# A nanobody against a DUF1801 domain-containing protein

The target, a DUF1801 domain-containing protein from Flavobacteriaceae: MDNSKKVETYFQENHLFKEGIATLRNLAHKTEATETFKWHAPVYTINNKNVFWIARFKNHFGLGFFNGVLLSDPKKVLENAQEGKTFAMRHWKFTKNDEIDEEGVLSYMLEALENQKKGIDAKALRK

The starting nanobody, numbered sequentially: EVQLVESGGGLVQPGGSLRLSCAASGRTVRDLVVGWFRQAPGQEREFVALIRRLSDSTDYSDSAKGRFTISRDNAKNTVYLQMNSLKPEDTGVYFCAAIDYDKKGAVYWGQGTQVTVSS

Predicted starting complex, target first:
Amino acid sequence: MDNSKKVETYFQENHLFKEGIATLRNLAHKTEATETFKWHAPVYTINNKNVFWIARFKNHFGLGFFNGVLLSDPKKVLENAQEGKTFAMRHWKFTKNDEIDEEGVLSYMLEALENQKKGIDAKALRK
Amino acid sequence: EVQLVESGGGLVQPGGSLRLSCAASGRTVRDLVVGWFRQAPGQEREFVALIRRLSDSTDYSDSAKGRFTISRDNAKNTVYLQMNSLKPEDTGVYFCAAIDYDKKGAVYWGQGTQVTVSS
């Protein structure tokens, strides 16, 4: 019910990667994306469409891009989060709080949002 | 409008190699996302490999990793799929597809090229 409170709780919880996901959140806030909470994680949307999410795990944290296969990925950092189980989802993984390429991450977020606004959708390749 | 023409399919024995070509016209292939998909009889079309626009960043299905390599030759406006260590399970019609970001993500498909891996 209270997604804003769930988001705040998620980022305030003590965790090995608390600082790292806070950095990612600050970058997301520099974009026009709307912050919400889905599937137990912060999810960022535009025009009610999911664009990317932030998550933390035991040994890493990072960003998931719902249509990540269609990002240009000039830094060649995107991985398939479920080892080929999903066609479009790609993940940028970090294992240390201080290794975040902030300009790079912001650039990927902006590209993903622009792709969504243009209607660029990996589902078109499955038809 | 983008037009895609596949070539290079054929009959090959298990363990063999083939190189598929996807020649593009109407747009510079560097500016397109280009991918290879395949379809076996009675099955849905499945992703094989993709090369992203503007960069040489690539992506592969689990079945293609380690055996197939996608690449782009901008001078020839062509995308290749090098297929090594071919298996009977690789048999199918291989389609090239491109996404044109300047046309709101319009998708263009080639007509397909048959790959048959059989003893």

All structures and binding effects here are computed from models of the interface, not measured.

## Around the target's Val69 and Leu70

With the starting nanobody as the baseline, L50I/R53H/K104E sharply lowers predicted affinity. The binder's Ile50 meets the target's Val69 as leucine did, but His53 and Glu104 lose faint contacts with the target's Glu111 and Ile120, respectively. The binder's Val107 also leaves the target's Ala124. These small shifts do not readily explain so large a drop.

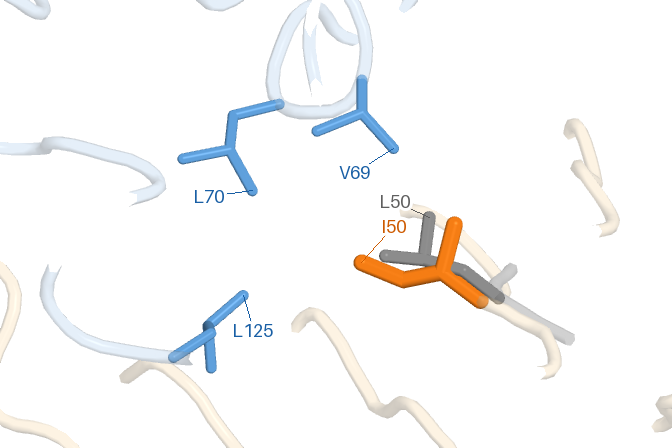
L50I beside the target's Val69, Leu70 and Leu125, with the old side chain gray, the new one orange and target residues blue. Dashes in these pictures mark polar contacts in a single prediction; the description keeps to bonds found in a majority of the models.

V33L/Y101F is evaluated next, and the computed effect on binding is favorable. In CDR1, the longer Leu33 rests against the target's Leu70, which valine only grazed. In CDR3, Phe101 gives up tyrosine's hydrogen bond to the Leu70 backbone but lies against the target's Leu70, Asn115 and Ile120. The binder's Ile99 leaves Leu70, while its Arg53 gains a salt bridge to the target's Glu111. Fuller nonpolar cover of Leu70 plausibly helps, though neither mutation is tested alone. This becomes the working design.

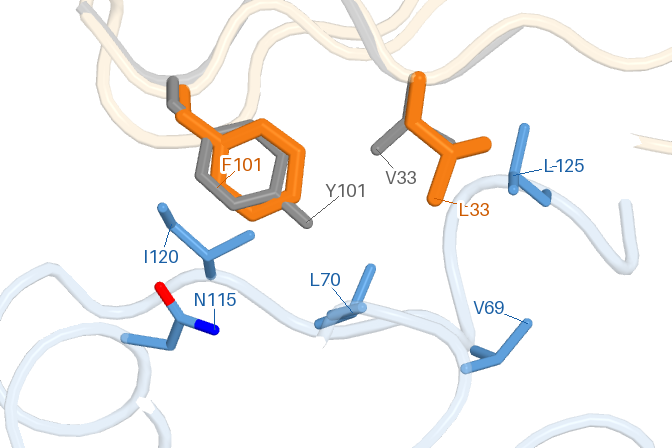
Y101F and V33L with the target's Val69, Leu70, Asn115, Ile120 and Leu125.

The S57N/F101W variant, modelled with the target, seems about equal as a binder. Asn57 in CDR2 adds a hydrogen bond to the backbone of the target's Asp73 and reaches its Lys76. Trp101 keeps phenylalanine's contacts and hydrogen-bonds to the target's Asn115. The binder's Arg53 loses its salt bridge, perhaps offsetting these gains, and the working design is unchanged.

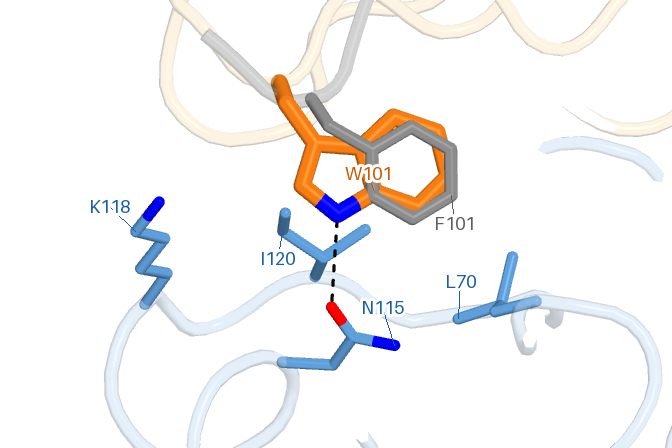
F101W among the target's Leu70, Asn115, Lys118 and Ile120.

## CDR2 and the target's Ser72 and Glu111

The binder is changed by R53Y alone, and a large impairment of binding is predicted. Tyrosine leans on the target's Ser72 and hydrogen-bonds to its Glu111, but cannot pair charges as arginine does. A positive side chain seems to suit this acidic neighbor, although the previous candidate shows that losing the bridge need not be costly by itself.

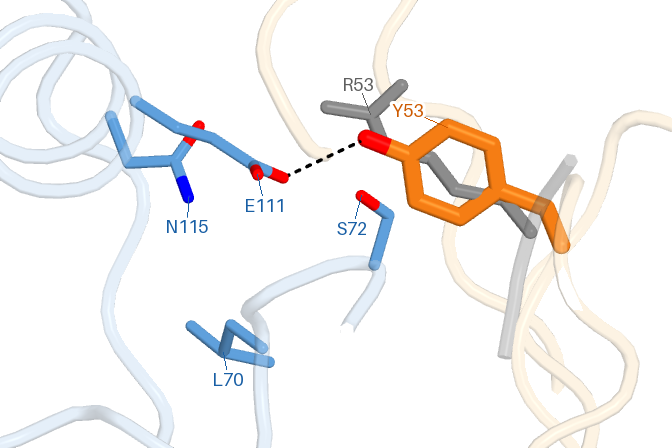
R53Y near the target's Leu70, Ser72, Glu111 and Asn115.

For R52L/R53H/S55W, predicted binding goes far down. In the working design, Arg52 hydrogen-bonds to the backbone of the target's Val69 and Leu71, Ser55 to that of Ser72, and Arg53 pairs with Glu111. With all of them replaced, the nanobody cannot be placed reliably, so no new contacts can be read. Stripping out these polar anchors is a likely cause.

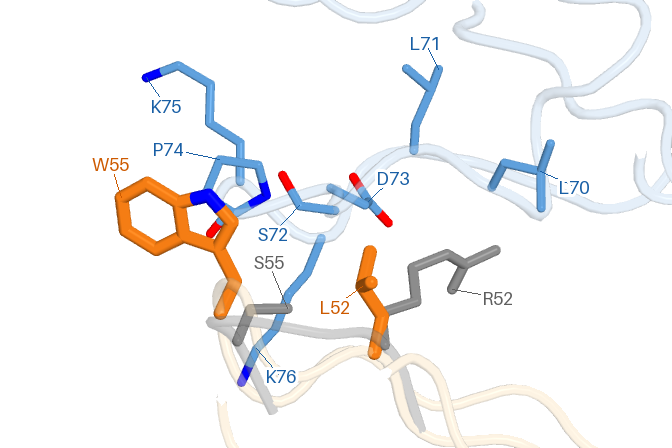
R52L and S55W, laid onto the earlier design's pose, along the target's Leu70 to Lys76.

## The nonpolar surface from Leu70 to Leu125

The A97V/I99Y/V107Y variant is expected to bind worse. In CDR3, Val97 now presses on the target's Leu125, while Tyr99 extends to Leu70 and Ile120 and hydrogen-bonds to the Asp121 backbone. However, Tyr107 loses valine's contact with Leu125, as do the binder's framework residues Phe37 and Trp109. The added bulk may disturb the fit around that leucine.

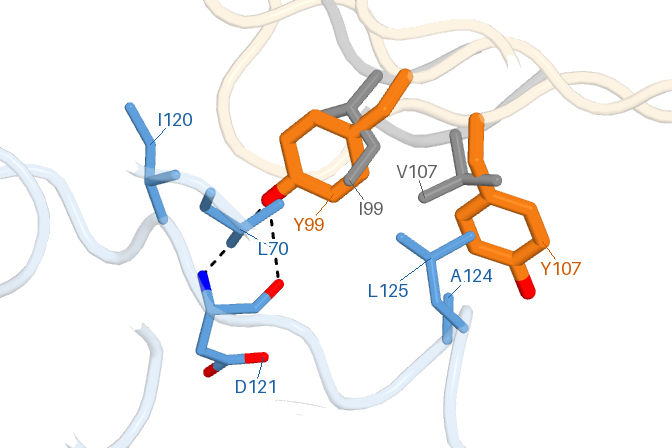
I99Y and V107Y with the target's Leu70, Ile120, Asp121, Ala124 and Leu125.

Relative to the working design, L33K/R53Y/S57R greatly reduces computed affinity. No dependable arrangement of the complex emerges. Lysine puts a charge where Leu33 covered the target's Leu70, and arginine replaces the small serine bonded to the target's Asp73. Since R53Y is damaging alone, the cost of the other mutations is unknown.

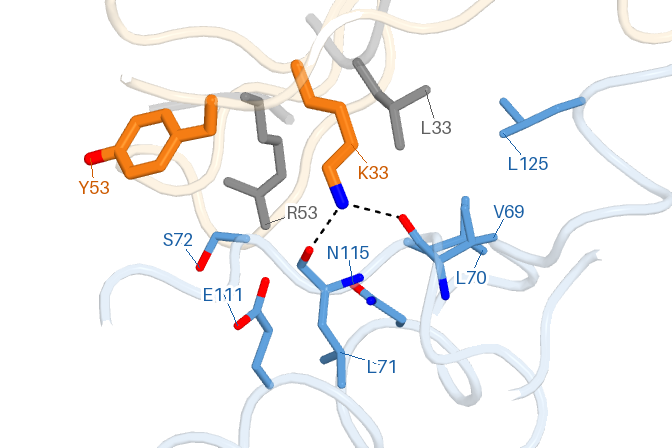
L33K and R53Y with the target's Val69 to Ser72, Glu111, Asn115 and Leu125.

I99L is assessed on its own, and the prediction for binding is favorable. Leucine keeps isoleucine's contact with the target's Leu125 and also reaches Ile120. Elsewhere, the binder's Leu50 gains the target's Phe87, while Trp109 leaves Leu125. The two side chains are the same size, so moving the branch farther from the backbone probably improves the fit. Leu99 joins the working design.

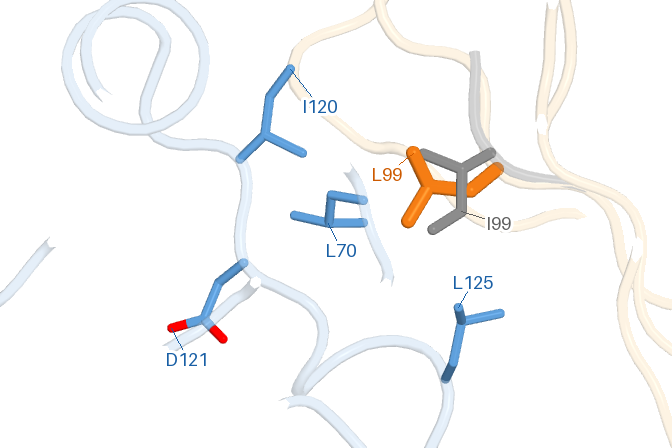
I99L among the target's Leu70, Ile120, Asp121 and Leu125.

## The charged residues facing CDR2

Modelled in complex, the R53Y/D59L variant appears to be a much weaker binder. Tyr53 only brushes the target's Ser72, and the salt bridge to Glu111 is gone. Leu59 touches the target's Arg90 but lacks the negative charge with which aspartate paired with it. The binder's Ser57 also loses the target's Asp73. Removing both charge pairs is a plausible cause, though D59L's share is unclear.

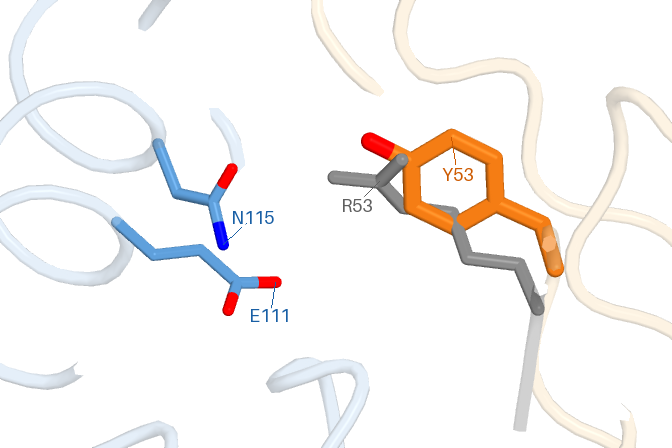
R53Y facing the target's Glu111 and Asn115.

When the binder takes S57V/K104N/A106K, the predicted result is enhanced binding. Val57 trades serine's hydrogen bond to the target's Asp73 for close contact with both Asp73 and Lys76. In CDR3, Asn104 stays at the fringe, and Lys106 has no lasting target contact.

Other positions shift too. Arg52 adds a hydrogen bond to the backbone of the target's Gly68, the backbone of Phe101 bonds to the target's Lys118, and the binder's Asp62 no longer sits near the like-charged Glu83 of the target. The gain may come from this broader settling, and all three mutations enter the working design.

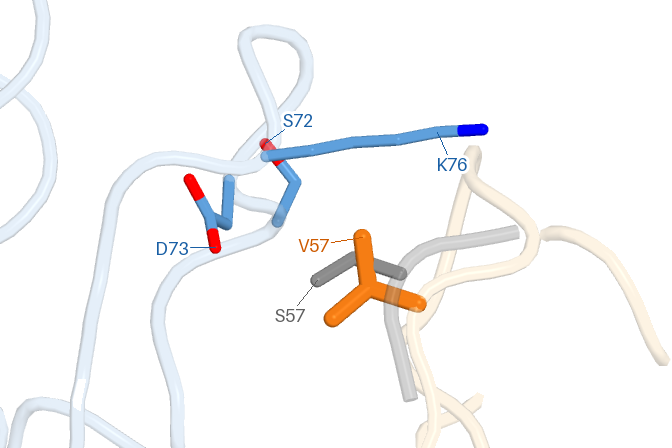
S57V beside the target's Ser72, Asp73 and Lys76.

## CDR1, CDR3 and their nonpolar partners

With L33Q/L54M/V107P, computed binding falls steeply. Gln33 exchanges leucine's cover of the target's Leu70 for a hydrogen bond to the Val69 backbone, and Met54 loses a faint contact with Ser72. Pro107 keeps the target's Ala124 but not Leu125. The binder's Leu99 also leaves Ile120, and Val57 leaves Asp73. Although Trp109 returns to Leu125, the new contacts apparently cannot repay the lost nonpolar packing.

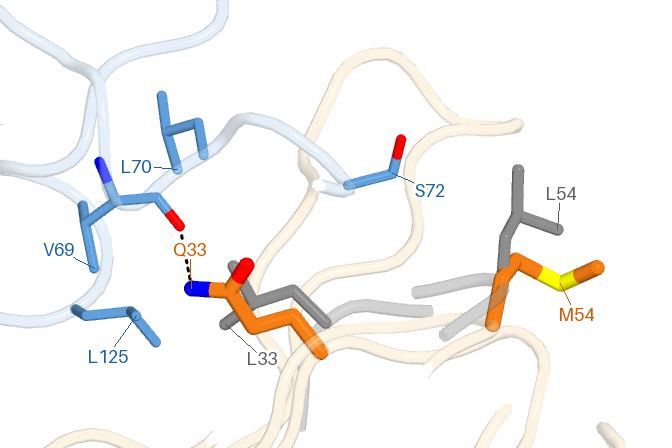
L33Q and L54M with the target's Val69, Leu70, Ser72 and Leu125.

The L33A/N104Y variant is predicted to bind the target less well. Alanine scarcely reaches the target's Leu70. Tyr104 settles against the target's Lys118, but the Phe101 backbone loses its bond to that lysine, and the binder's Leu50 leaves Val69 and Phe87. This is consistent with position 33 needing a sizeable nonpolar side chain, without isolating it.

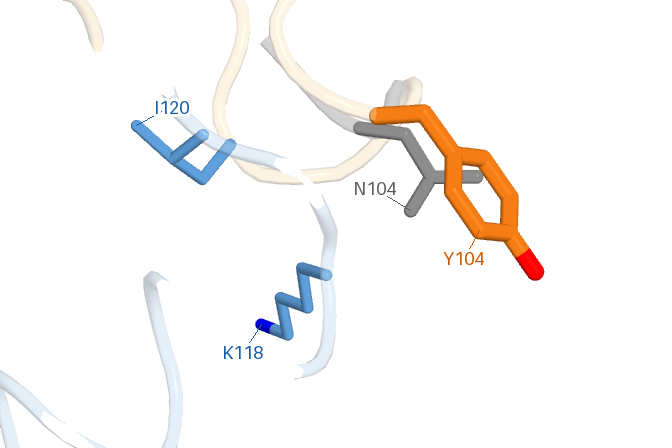
N104Y next to the target's Lys118 and Ile120.

Against the working design, L50R/F101Y/D102Y lowers modelled affinity by a wide margin. Arg50 keeps leucine's contacts with the target's Val69 and Phe87 but brings a positive charge close to its Arg90, and the binder's Phe47 loses Phe87. Tyr101 regains the hydrogen bond to the Leu70 backbone while losing the one to Lys118, and Tyr102 finds no steady partner. Charge repulsion at a nonpolar site is one likely contributor.

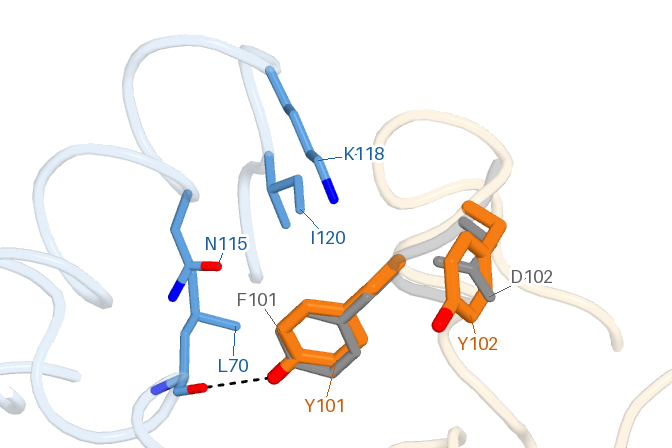
F101Y and D102Y near the target's Leu70, Asn115, Lys118 and Ile120.

## The target's backbone from Gly68 to Pro74

S55K is evaluated singly, and its computed effect on binding is unfavorable. Lysine lies against the target's Pro74 and gives up serine's hydrogen bond to the Ser72 backbone. The binder's Arg52 gains contact with Asp73, but the Phe101 backbone loses its bond to Lys118. A short hydroxyl side chain seems better matched to the nearby backbone than a long, flexible one.

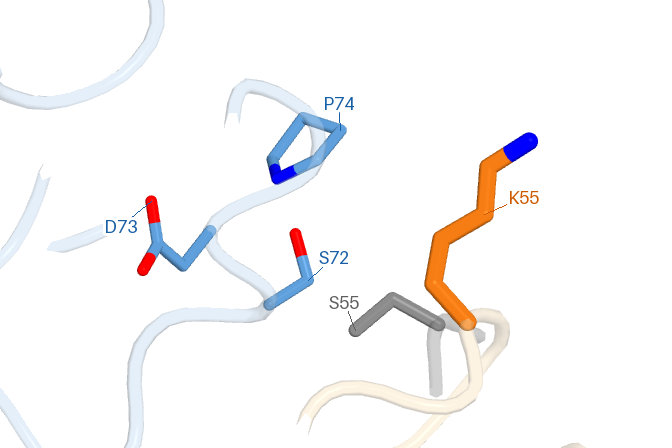
S55K beside the target's Ser72, Asp73 and Pro74.

In the model, the R52Y/D59L/G105E variant looks like a far weaker binder. Its placement is too uncertain to assign contacts. It removes Arg52's bonds to the target's backbone and Asp59's salt bridge to the target's Arg90, and adds a charge where Gly105 skimmed the target's Ile120 and Ala124. Any of these could contribute.

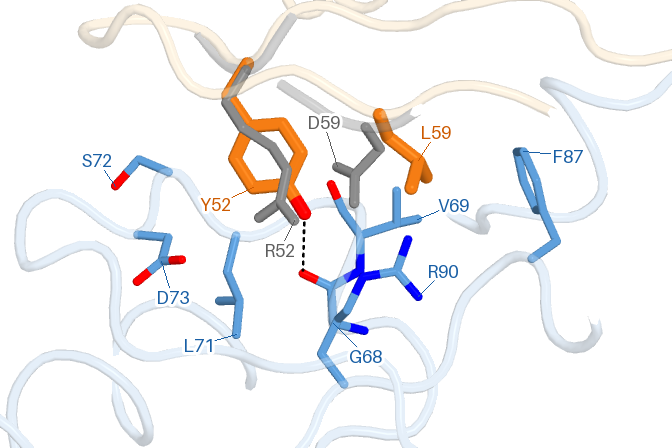
R52Y and D59L with the target's Gly68, Val69, Leu71 to Asp73, Phe87 and Arg90.

The binder is altered by R53Q/V57D/L99R, and severely impaired binding is expected. The nanobody docks differently, with Gln53 and Asp57 making no stable contact. Arg99 abandons the target's Ile120 and Leu125 for its His29 and the backbone of its Thr31 and Ala33. A charge on the nonpolar patch, an acid beside the target's Asp73 and the loss of Arg53 may together disfavor the original site.

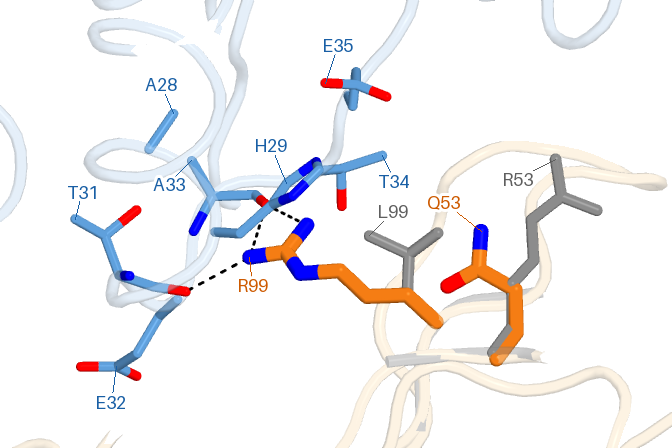
L99R and R53Q, with the old binder laid onto the new pose, and the target's Ala28, His29 and Thr31 to Glu35.

For R52M/L99M, predicted binding drops heavily. Met52 lies along the target's Leu70, Leu71 and Ser72 but cannot supply arginine's hydrogen bonds to the backbone. Met99 keeps the target's Leu125 and exchanges Ile120 for Leu70. The binder's Leu50 loses Phe87, and Phe101 loses Lys118. Arg52's bonds appear to be worth its nearness to the target's positive Arg90, though L99M may share the blame.

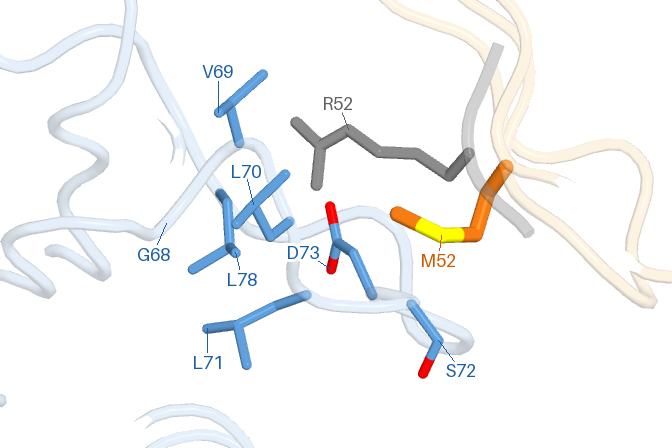
R52M along the target's Gly68 to Asp73, with Leu78 also drawn.

## What the target wants from a binder

The best design carries V33L/S57V/I99L/Y101F/K104N/A106K. It has a confidently modelled interface and is predicted to bind far better than the starting nanobody.

Its sequence: EVQLVESGGGLVQPGGSLRLSCAASGRTVRDLLVGWFRQAPGQEREFVALIRRLSDVTDYSDSAKGRFTISRDNAKNTVYLQMNSLKPEDTGVYFCAALDFDKNGKVYWGQGTQVTVSS

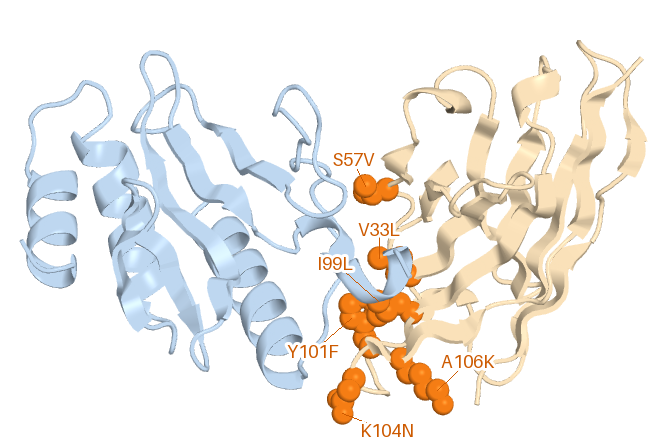
The final complex, with the target pale blue, the binder pale orange and side chains that differ from the start as orange spheres.

The predictions favor well-fitted nonpolar side chains over the target's Leu70, Ile120 and Leu125. On the binder, that means Leu33, Leu99, Phe101 and Val107, supported by framework Phe37. The binder's Leu50 covers the target's Val69 and, with Phe47, its Phe87. Among the retained mutations, only I99L shows its benefit in isolation.

In CDR2, they favor Arg52 and Ser55 for hydrogen bonds to the target's backbone, Arg53 opposite Glu111, and Asp59 opposite Arg90. Single mutations support Arg53 and Ser55, while the case for Arg52 and Asp59 rests on combinations. Position 57 accommodates small, uncharged side chains, with valine in the best design.

The predictions argue against putting charges on the nonpolar surface, crowding the target's Leu125 with bulky rings, and replacing CDR2's polar anchors with side chains that cannot make the same bonds.